Mutating a minibinder against a YhcH/YjgK/YiaL family protein

The target is a YhcH/YjgK/YiaL family protein from Eubacteriales.

Target sequence: MVVDKIEHASLYYGLGKRFQTALEWLASADVGALTPGQRMDIDGDNVFATLFEVDTLPPEACKLECHQNYADIQYLLSGMEGAGYALPDAELRALSEYDPKGDIQFYTAEWDTLTIRPGTFYIVWPQDLHAPRVALGQPGPVQRLVVKVKLK

Starting binder: QKRPLTPEDEEEYIERAKKLAPYFTDEELEAYLANSFGDIDISPEKAKKLIKAARKATGAGPLEPGSEEYYYYNQ

Folding the sequences together gives this model.
Amino acid sequence: MVVDKIEHASLYYGLGKRFQTALEWLASADVGALTPGQRMDIDGDNVFATLFEVDTLPPEACKLECHQNYADIQYLLSGMEGAGYALPDAELRALSEYDPKGDIQFYTAEWDTLTIRPGTFYIVWPQDLHAPRVALGQPGPVQRLVVKVKLK
Amino acid sequence: QKRPLTPEDEEEYIERAKKLAPYFTDEELEAYLANSFGDIDISPEKAKKLIKAARKATGAGPLEPGSEEYYYYNQ
């Protein structure tokens, strides 16, 4: 897992060309030109992004998720959220089977929470169980970008 | 061994299900609440009945798995 501010994005270009493409796009994105819920192809199915304008959820309504084929770069544009995190050696209970359409599976477990502020991104790989949009008090509005990076 | 289900447990189960109903499918609710109520003997049939009661009380239908709405709220 990586957590850092967008002004430090170039430190992570060495992860690979698709990660560099994703982070460069993210650092220069014109949010005002984006349509919430509309997928944007940056490099076809290899790198694509979606803008989300949603509310944070009570912690009890949040689900740990993981992916198999993609890494996520999640970036907070406005609001504040908690990012729930657990490694796969936690005591996990599946909430769903793997969904190949969404490249997603949901779990419940004990997790730790990081405070995410605007200008902060985090990168999660398939082994990183994460719960986005955790309310750090009352549920409230957030703008978030999620960039999917294909891992081959 | 699991302990018997009481009427107070049923009320708590329904109240938890009502809070989660807008965000979870019925299958996700059943799996989540089975974990939260792991010490209590709740049959699958009873769990489905309690979930149905929670949805009737909220008026919230299940979030349809595989829908665009499902992936928008579960990303």
């Amino acid at each position: 897992m990586v957590v850092d501010k967008i002004e430090h994005a170039s430190l992570y270009y060495g992860l690979g060309k698709r990660f560099q493409t994703a982070l460069e796009w993210l650092a220069s994105a014109d949010v005002g030109a984006l349509t919430p819920g509309q997928r944007m192809d940056i490099d076809g199915d290899n790198v694509f992004a979606t803008l989300f304008e949603v509310d944070t959820l009570p912690p009890e309504a949040c689900k740990l998720e993981c992916h198999q084929n993609y890494a996520d770069i999640q970036y907070l544009l406005s609001g504040m959220e908690g990012a729930g995190y657990a490694l796969p050696d936690a005591e996990l209970r599946a909430l769903s089977e793997y969904d190949p359409k969404g490249d997603i599976q949901f779990y419940t477990a004990e997790w730790d929470t990081l405070t995410i502020r605007p200008g902060t991104f985090y990168i999660v790989w398939p082994q990183d169980l994460h719960a986005p949009r955790v309310a750090l008090g009352q549920p409230g509005p957030v703008q978030r970008l999620v960039v999917k990076v294909k891992l081959k | 061994q699991k302990r018997p289900l009481t009427p107070e447990d049923e009320e708590e189960y329904i109240e938890r299900a009502k809070k989660l109903a807008p965000y979870f499918t019925d299958e996700e609710l059943e799996a989540y609440l089975a974990n939260s109520f792991g010490d209590i003997d709740i049959s699958p049939e009873k769990a489905k009945k309690l979930i149905k009661a929670a949805r009737k009380a909220t008026g919230a239908g299940p979030l349809e798995p595989g829908s665009e709405e499902y992936y928008y709220y579960n990303q």

All structures and binding effects described here are computed predictions, not measurements.

Step 1. N74S shortens a side chain in the binder's fourth helix, where Asn74 hydrogen bonds to target Lys63 and rests against target Phe106. The mutant comes out ahead of the starting design in the prediction and becomes the incumbent. Ser74 keeps the Phe106 contact but gives up the hydrogen bond, while binder Gln75 gains contact with target Glu65 and Ile104. A smaller side chain may let the end of the chain settle more comfortably against the target.

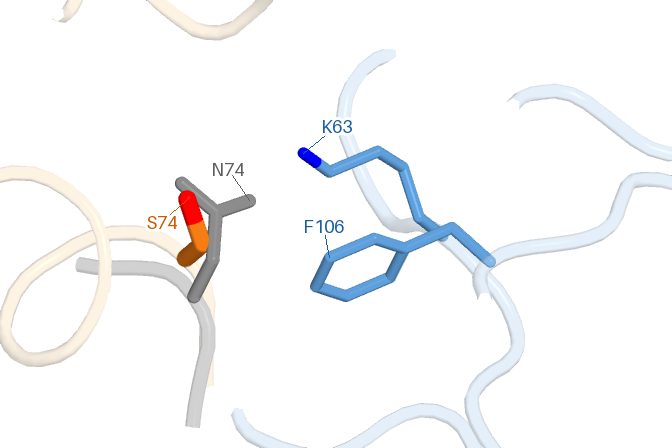
N74S beside target Lys63 and Phe106, with the old side chain in gray, the new one in orange and target residues in blue. Dashes in these pictures mark polar contacts in a single prediction; the discussion ignores those that don't recur across predictions.

Step 2. A60V enlarges a binder loop residue that has no lasting contact with the target. The ranking is essentially unchanged, so the incumbent keeps Ala60. Valine finds no partner on the target either, which probably explains the lack of effect.

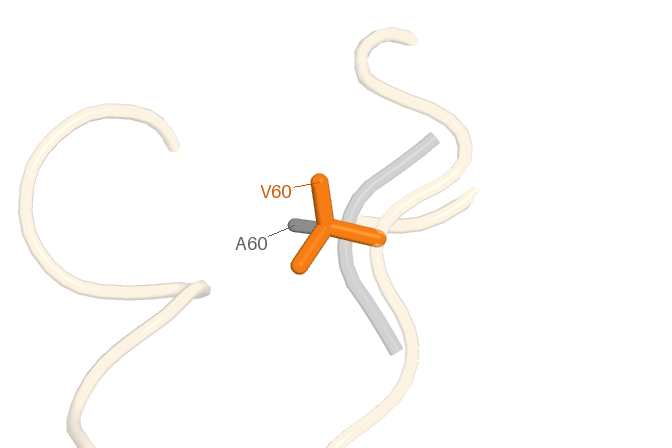
A60V, with no target residue near enough to draw.

Step 3. Y32Q+N35V+E64K alters the second helix and a loop. Binder Tyr32 lies against target Leu95 and Thr108, Asn35 touches target Arg93, and Glu64 has no steady partner. This variant ranks better, and all three mutations carry forward. Gln32 keeps the tyrosine's contacts and adds a hydrogen bond to Thr108, Val35 touches both Arg93 and Thr108, and Lys64 stays unengaged. Elsewhere, binder Leu20 picks up target Glu60. Binder Gln75 trades its packing with target Glu65 and Ile104 and a backbone hydrogen bond to Arg133 for contact with Phe52 and a backbone hydrogen bond to Glu65. A better fit around Thr108, which offers both a hydroxyl and a methyl group, is a plausible reason, but no single mutation can take the credit.

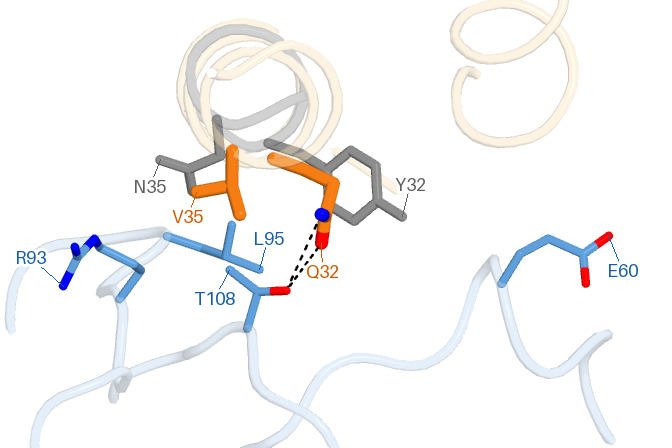
Y32Q and N35V with target Glu60, Arg93, Leu95 and Thr108.

Step 4. F24I+Y73E replaces two binder aromatics. Loop residue Phe24 sits against target Ala61 and Lys63, while Tyr73 only grazes target Arg133. The pair ranks far worse than the incumbent and is dropped. The prediction cannot place this binder reliably, so there are no new contacts to read. Isoleucine may cover the lysine's hydrocarbon stem less well than a flat ring does, though the new charge at position 73 could also be responsible.

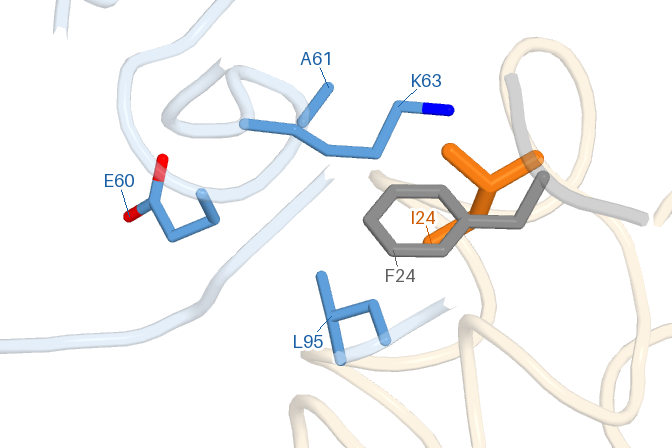
F24I with target Glu60, Ala61, Lys63 and Leu95.

Step 5. In A31I+K49R, the binder's alanine touches target Leu95 from the second helix, and its lysine, in the third helix, makes no regular target contact. The prediction puts this variant ahead, making it the incumbent. Ile31 reaches target Arg93 as well as Leu95, and Arg49 remains unengaged. Binder Gln32 loses its packing but keeps its hydrogen bond to target Thr108, and Gln75 loses its backbone bond to target Glu65. The larger hydrophobic side chain likely fills space between the leucine and the arginine's stem, although its effect is not separated from that of K49R.

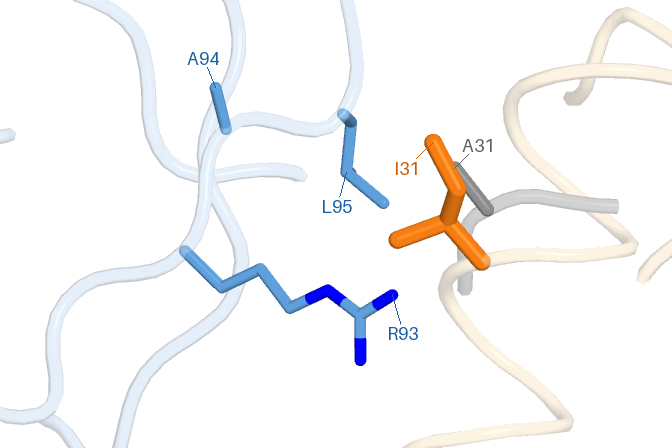
A31I with target Arg93, Ala94 and Leu95.

Step 6. L20E+E28P changes binder Leu20, which leans on target Glu60, and binder Glu28, which forms a salt bridge with target Lys63 and touches Leu95. It comes out far behind, and the incumbent stays. No dependable bound arrangement emerges, and both mutations are suspects. Glu20 would bring a negative charge up to Glu60, while Pro28 removes the salt bridge and may distort the second helix.

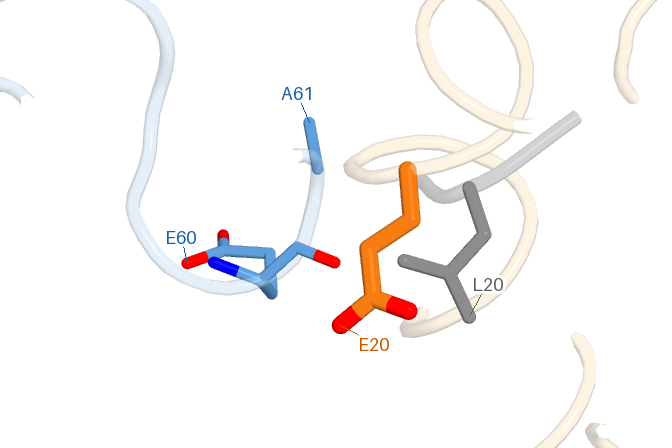
L20E laid onto the earlier design's pose, with target Glu60 and Ala61.

Step 7. Y23V acts alone on a binder loop tyrosine that contacts target Ala61 and makes a backbone hydrogen bond to target Lys63. The mutant ranks far worse, so Tyr23 is retained. The binder's position on the target becomes uncertain. Valine could in principle make the same backbone bond, which suggests that the side chain matters, either by covering the surface near Ala61 or by allowing a loop shape that a beta-branched residue disfavors.

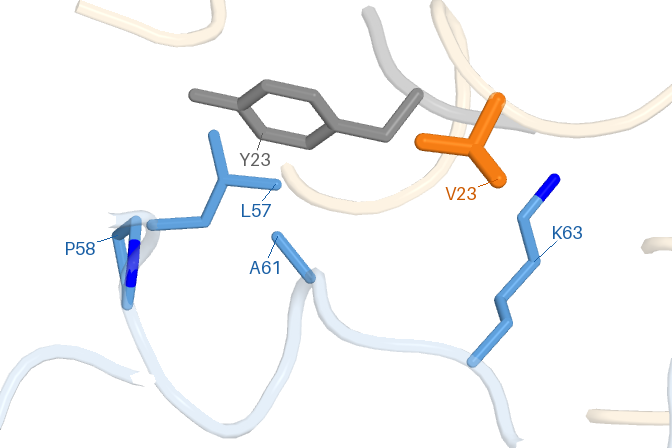
Y23V laid onto the earlier design's pose, with target Leu57, Pro58, Ala61 and Lys63.

Step 8. F24I+Q32V+Y71L involves separate parts of the interface. Binder Phe24 lies on target Ala61 and Lys63, Gln32 hydrogen bonds to target Thr108, and Tyr71 hydrogen bonds to target Asp99 while resting against it and Gly102. The combination falls far behind in the prediction and is discarded. It yields no trustworthy complex. Neither valine nor leucine can make a side-chain hydrogen bond, which may contribute, and F24I is shared with step 4, but the blame cannot be divided.

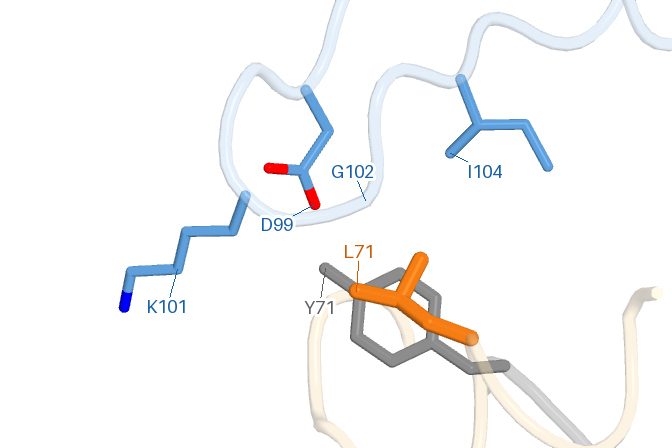
Y71L with target Asp99, Lys101, Gly102 and Ile104.

Step 9. E28L+Q32D+Y71W replaces the binder residues that supply the salt bridge to target Lys63 and the hydrogen bonds to target Thr108 and Asp99. Against the incumbent it ranks far worse, and nothing carries forward. Without a reliable model of the complex, the reasons are conjecture. Leucine cannot pair with the lysine's charge, aspartate has less reach than glutamine, and tryptophan is bulkier than tyrosine and lacks its hydroxyl.

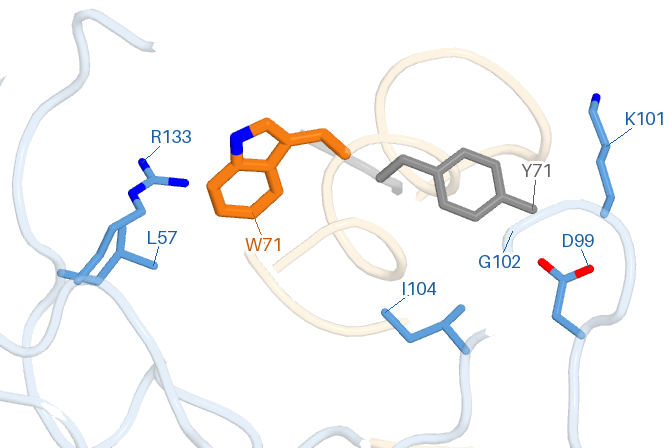
Y71W laid onto the earlier design's pose, with target residues including Asp99, Gly102 and Ile104.

Step 10. F24N+S74F takes away the binder ring next to target Ala61 and Lys63, and adds one where Ser74 meets target Phe106. The prediction leaves it far behind the incumbent, which stands. No clear binding mode is found. Asparagine offers little nonpolar surface at position 24, and phenylalanine may be too large for position 74, so either could account for the loss.

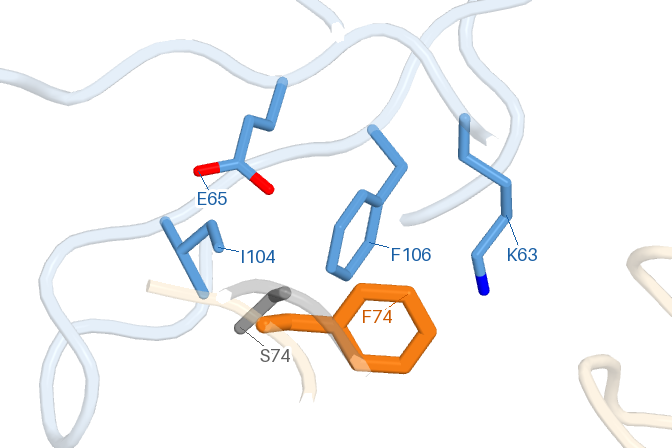
S74F with target Lys63, Glu65, Ile104 and Phe106.

Step 11. R55F swaps a charged side chain for an aromatic one in the binder's third helix, where Arg55 has no persistent target contact. It ranks better and takes over as the incumbent. Phe55 does not engage the target either, so the contacts do not explain the gain. An effect on the binder's own fold is one possibility.

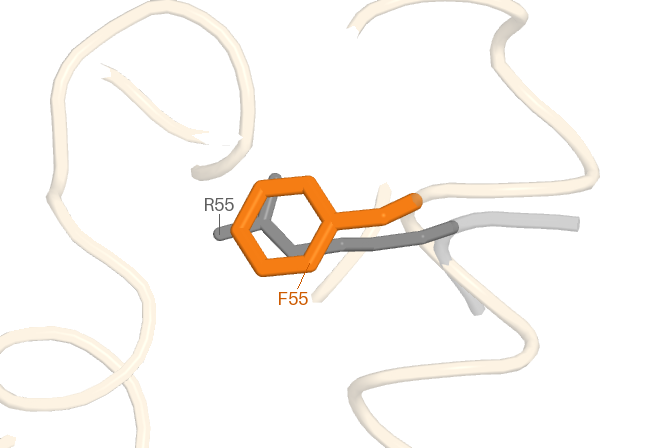
R55F, with no target residue close enough to show.

Step 12. Q32A+S74Q shortens binder Gln32, the hydrogen bond partner of target Thr108, and lengthens Ser74, which touches target Phe106. This variant comes out far behind and is set aside. Ala32 merely brushes target Leu95. Gln74 keeps Phe106 and hydrogen bonds to target Lys63, and binder Tyr73 gains a backbone bond to target Arg133. Losing the Thr108 bond may outweigh these additions, or glutamine may crowd its site. As in step 1, the design with a bond from position 74 to Lys63 is the lower ranked one.

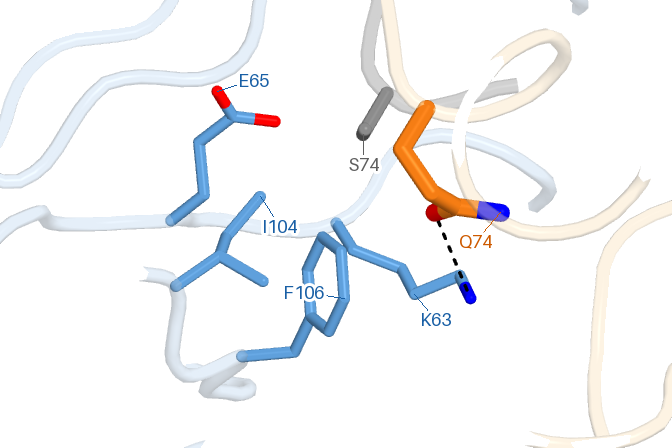
S74Q with target Lys63, Glu65, Ile104 and Phe106.

Step 13. I14V+I51V trims isoleucines in the binder's first and third helices, neither in steady contact with the target. The pair comes out ahead in the prediction, and both mutations join the incumbent. The valines make no lasting target contact, leaving the gain unexplained at the interface. They might subtly adjust how the helices fit together.

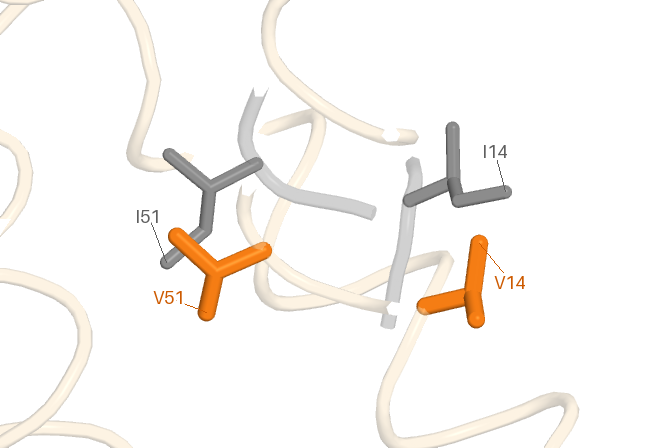
I14V and I51V, with no target residue within drawing range.

Step 14. Y73L+Q75L changes the binder's C-terminal end, where Tyr73 now lies against target Leu57, and Gln75 touches target Phe52 and makes a backbone hydrogen bond to target Arg133. The result ranks far worse and is not kept. Leu73 loses Leu57 and takes up a backbone bond to Arg133, while Leu75 stays on Phe52 but moves its backbone bond to target Arg144. This suggests that the tail shifts into a less favorable position.

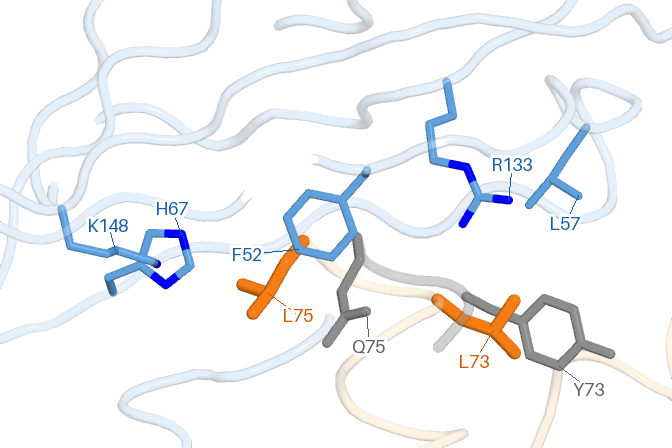
Y73L and Q75L with target Phe52, Leu57, His67, Arg133 and Lys148.

Step 15. T58A replaces a threonine in the binder's third helix that has no regular partner on the target. It ranks worse, so Thr58 stays. Ala58 is equally unengaged, and the contacts offer no reason for the drop. The threonine may help organize the end of its helix.

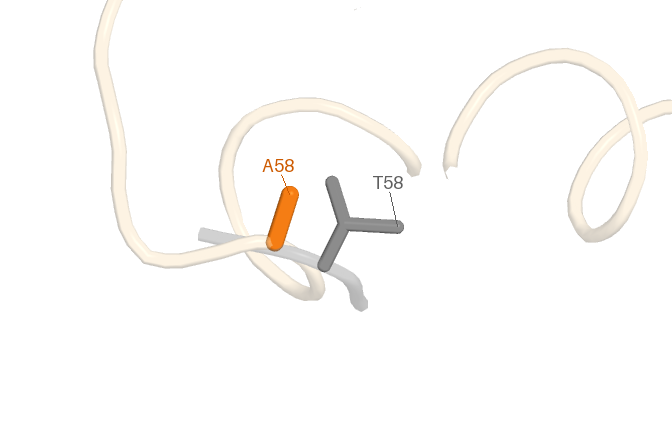
T58A, with no target residue near enough to appear.

Step 16. I31R+Y73F+S74P alters binder Ile31, which sits against target Arg93 and Leu95, along with Tyr73 on target Leu57 and Ser74 on target Phe106. It lands far behind in the prediction, leaving the incumbent in place. Arg31 retains only Leu95, Phe73 just skims target Leu57 and Arg133, and Pro74 loses steady contact. New packing of binder Tyr23, Glu28 and Tyr72 against target Leu57, Ser96 and Phe52, respectively, does not compensate. Repulsion between Arg31 and Arg93 and a proline-distorted fourth helix are both plausible causes.

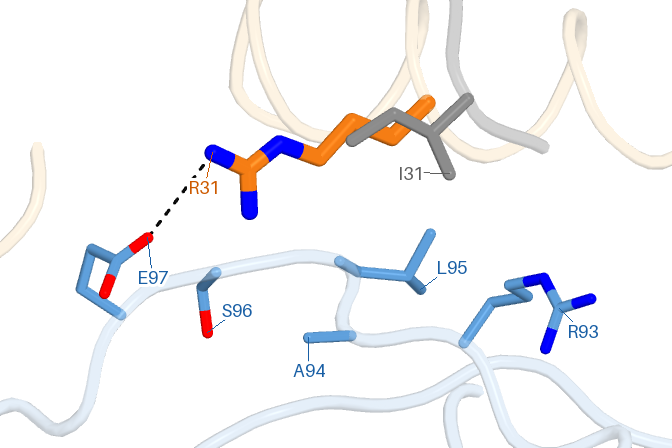
I31R with target Arg93, Ala94, Leu95, Ser96 and Glu97.

Step 17. L20V+Y23H shrinks binder Leu20, which touches target Glu60, and Tyr23, with its contact to target Ala61 and backbone bond to target Lys63. The variant ranks far worse, and the incumbent holds. Those contacts all survive, with Val20 adding Ala61 and His23 adding target Leu57. Further along the binder, Tyr73 loses Leu57, a backbone bond to target Arg133 passes from Tyr72 to Tyr73, and Tyr72 gains target Phe52. The contacts do not readily explain so large a drop, though the smaller side chains may seat the whole binder differently.

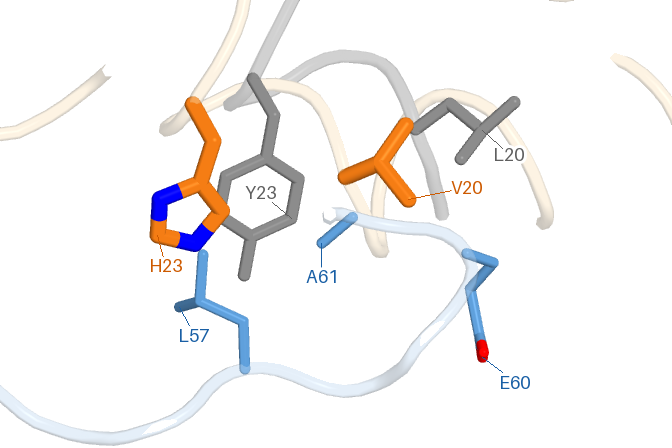
L20V and Y23H with target Leu57, Glu60 and Ala61.

The best design overall is the incumbent from step 13, carrying I14V+A31I+Y32Q+N35V+K49R+I51V+R55F+E64K+N74S. It ranks far better than the start, and its interface is predicted with confidence.

Final binder: QKRPLTPEDEEEYVERAKKLAPYFTDEELEIQLAVSFGDIDISPEKAKRLVKAAFKATGAGPLKPGSEEYYYYSQ

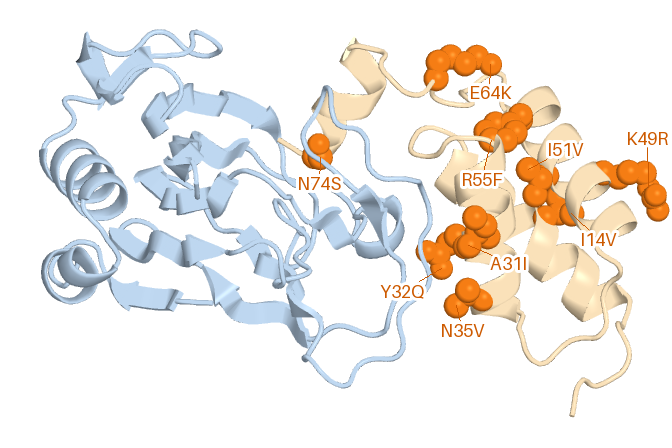
The whole final complex, with the target in pale blue, the binder in pale orange and side chains that differ from the start as orange spheres.

Around target Glu60, Ala61 and Lys63, the predictions favor a binder with leucine at 20, the aromatic rings of Tyr23 and Phe24, and a glutamate at 28 to pair with the lysine. Of these, only Tyr23 is tested alone. At target Arg93, Leu95 and Thr108, they favor branched hydrophobic residues at binder positions 31 and 35, together with a hydrogen-bonding glutamine at 32.

The binder's C-terminal segment supplies the rest of the modelled interface. Tyr71 bonds to target Asp99, Tyr73 covers target Leu57, a small serine at 74 suits target Phe106, and Gln75 meets target Phe52 and Arg133. Tyr70 and Tyr72, never mutated here, rest on target Phe106 and Val54, respectively.

The predictions disfavor variants that shrink the loop aromatics, remove the polar partners of target Lys63, Asp99 or Thr108, place like charges beside target Glu60 or Arg93, enlarge binder position 74, or put proline in the contacting helices, although most of that evidence comes from combined mutations. Away from the interface, they favor Phe55, Thr58 and the Val14 and Val51 pair in the binder, so positions without target contacts deserve attention too.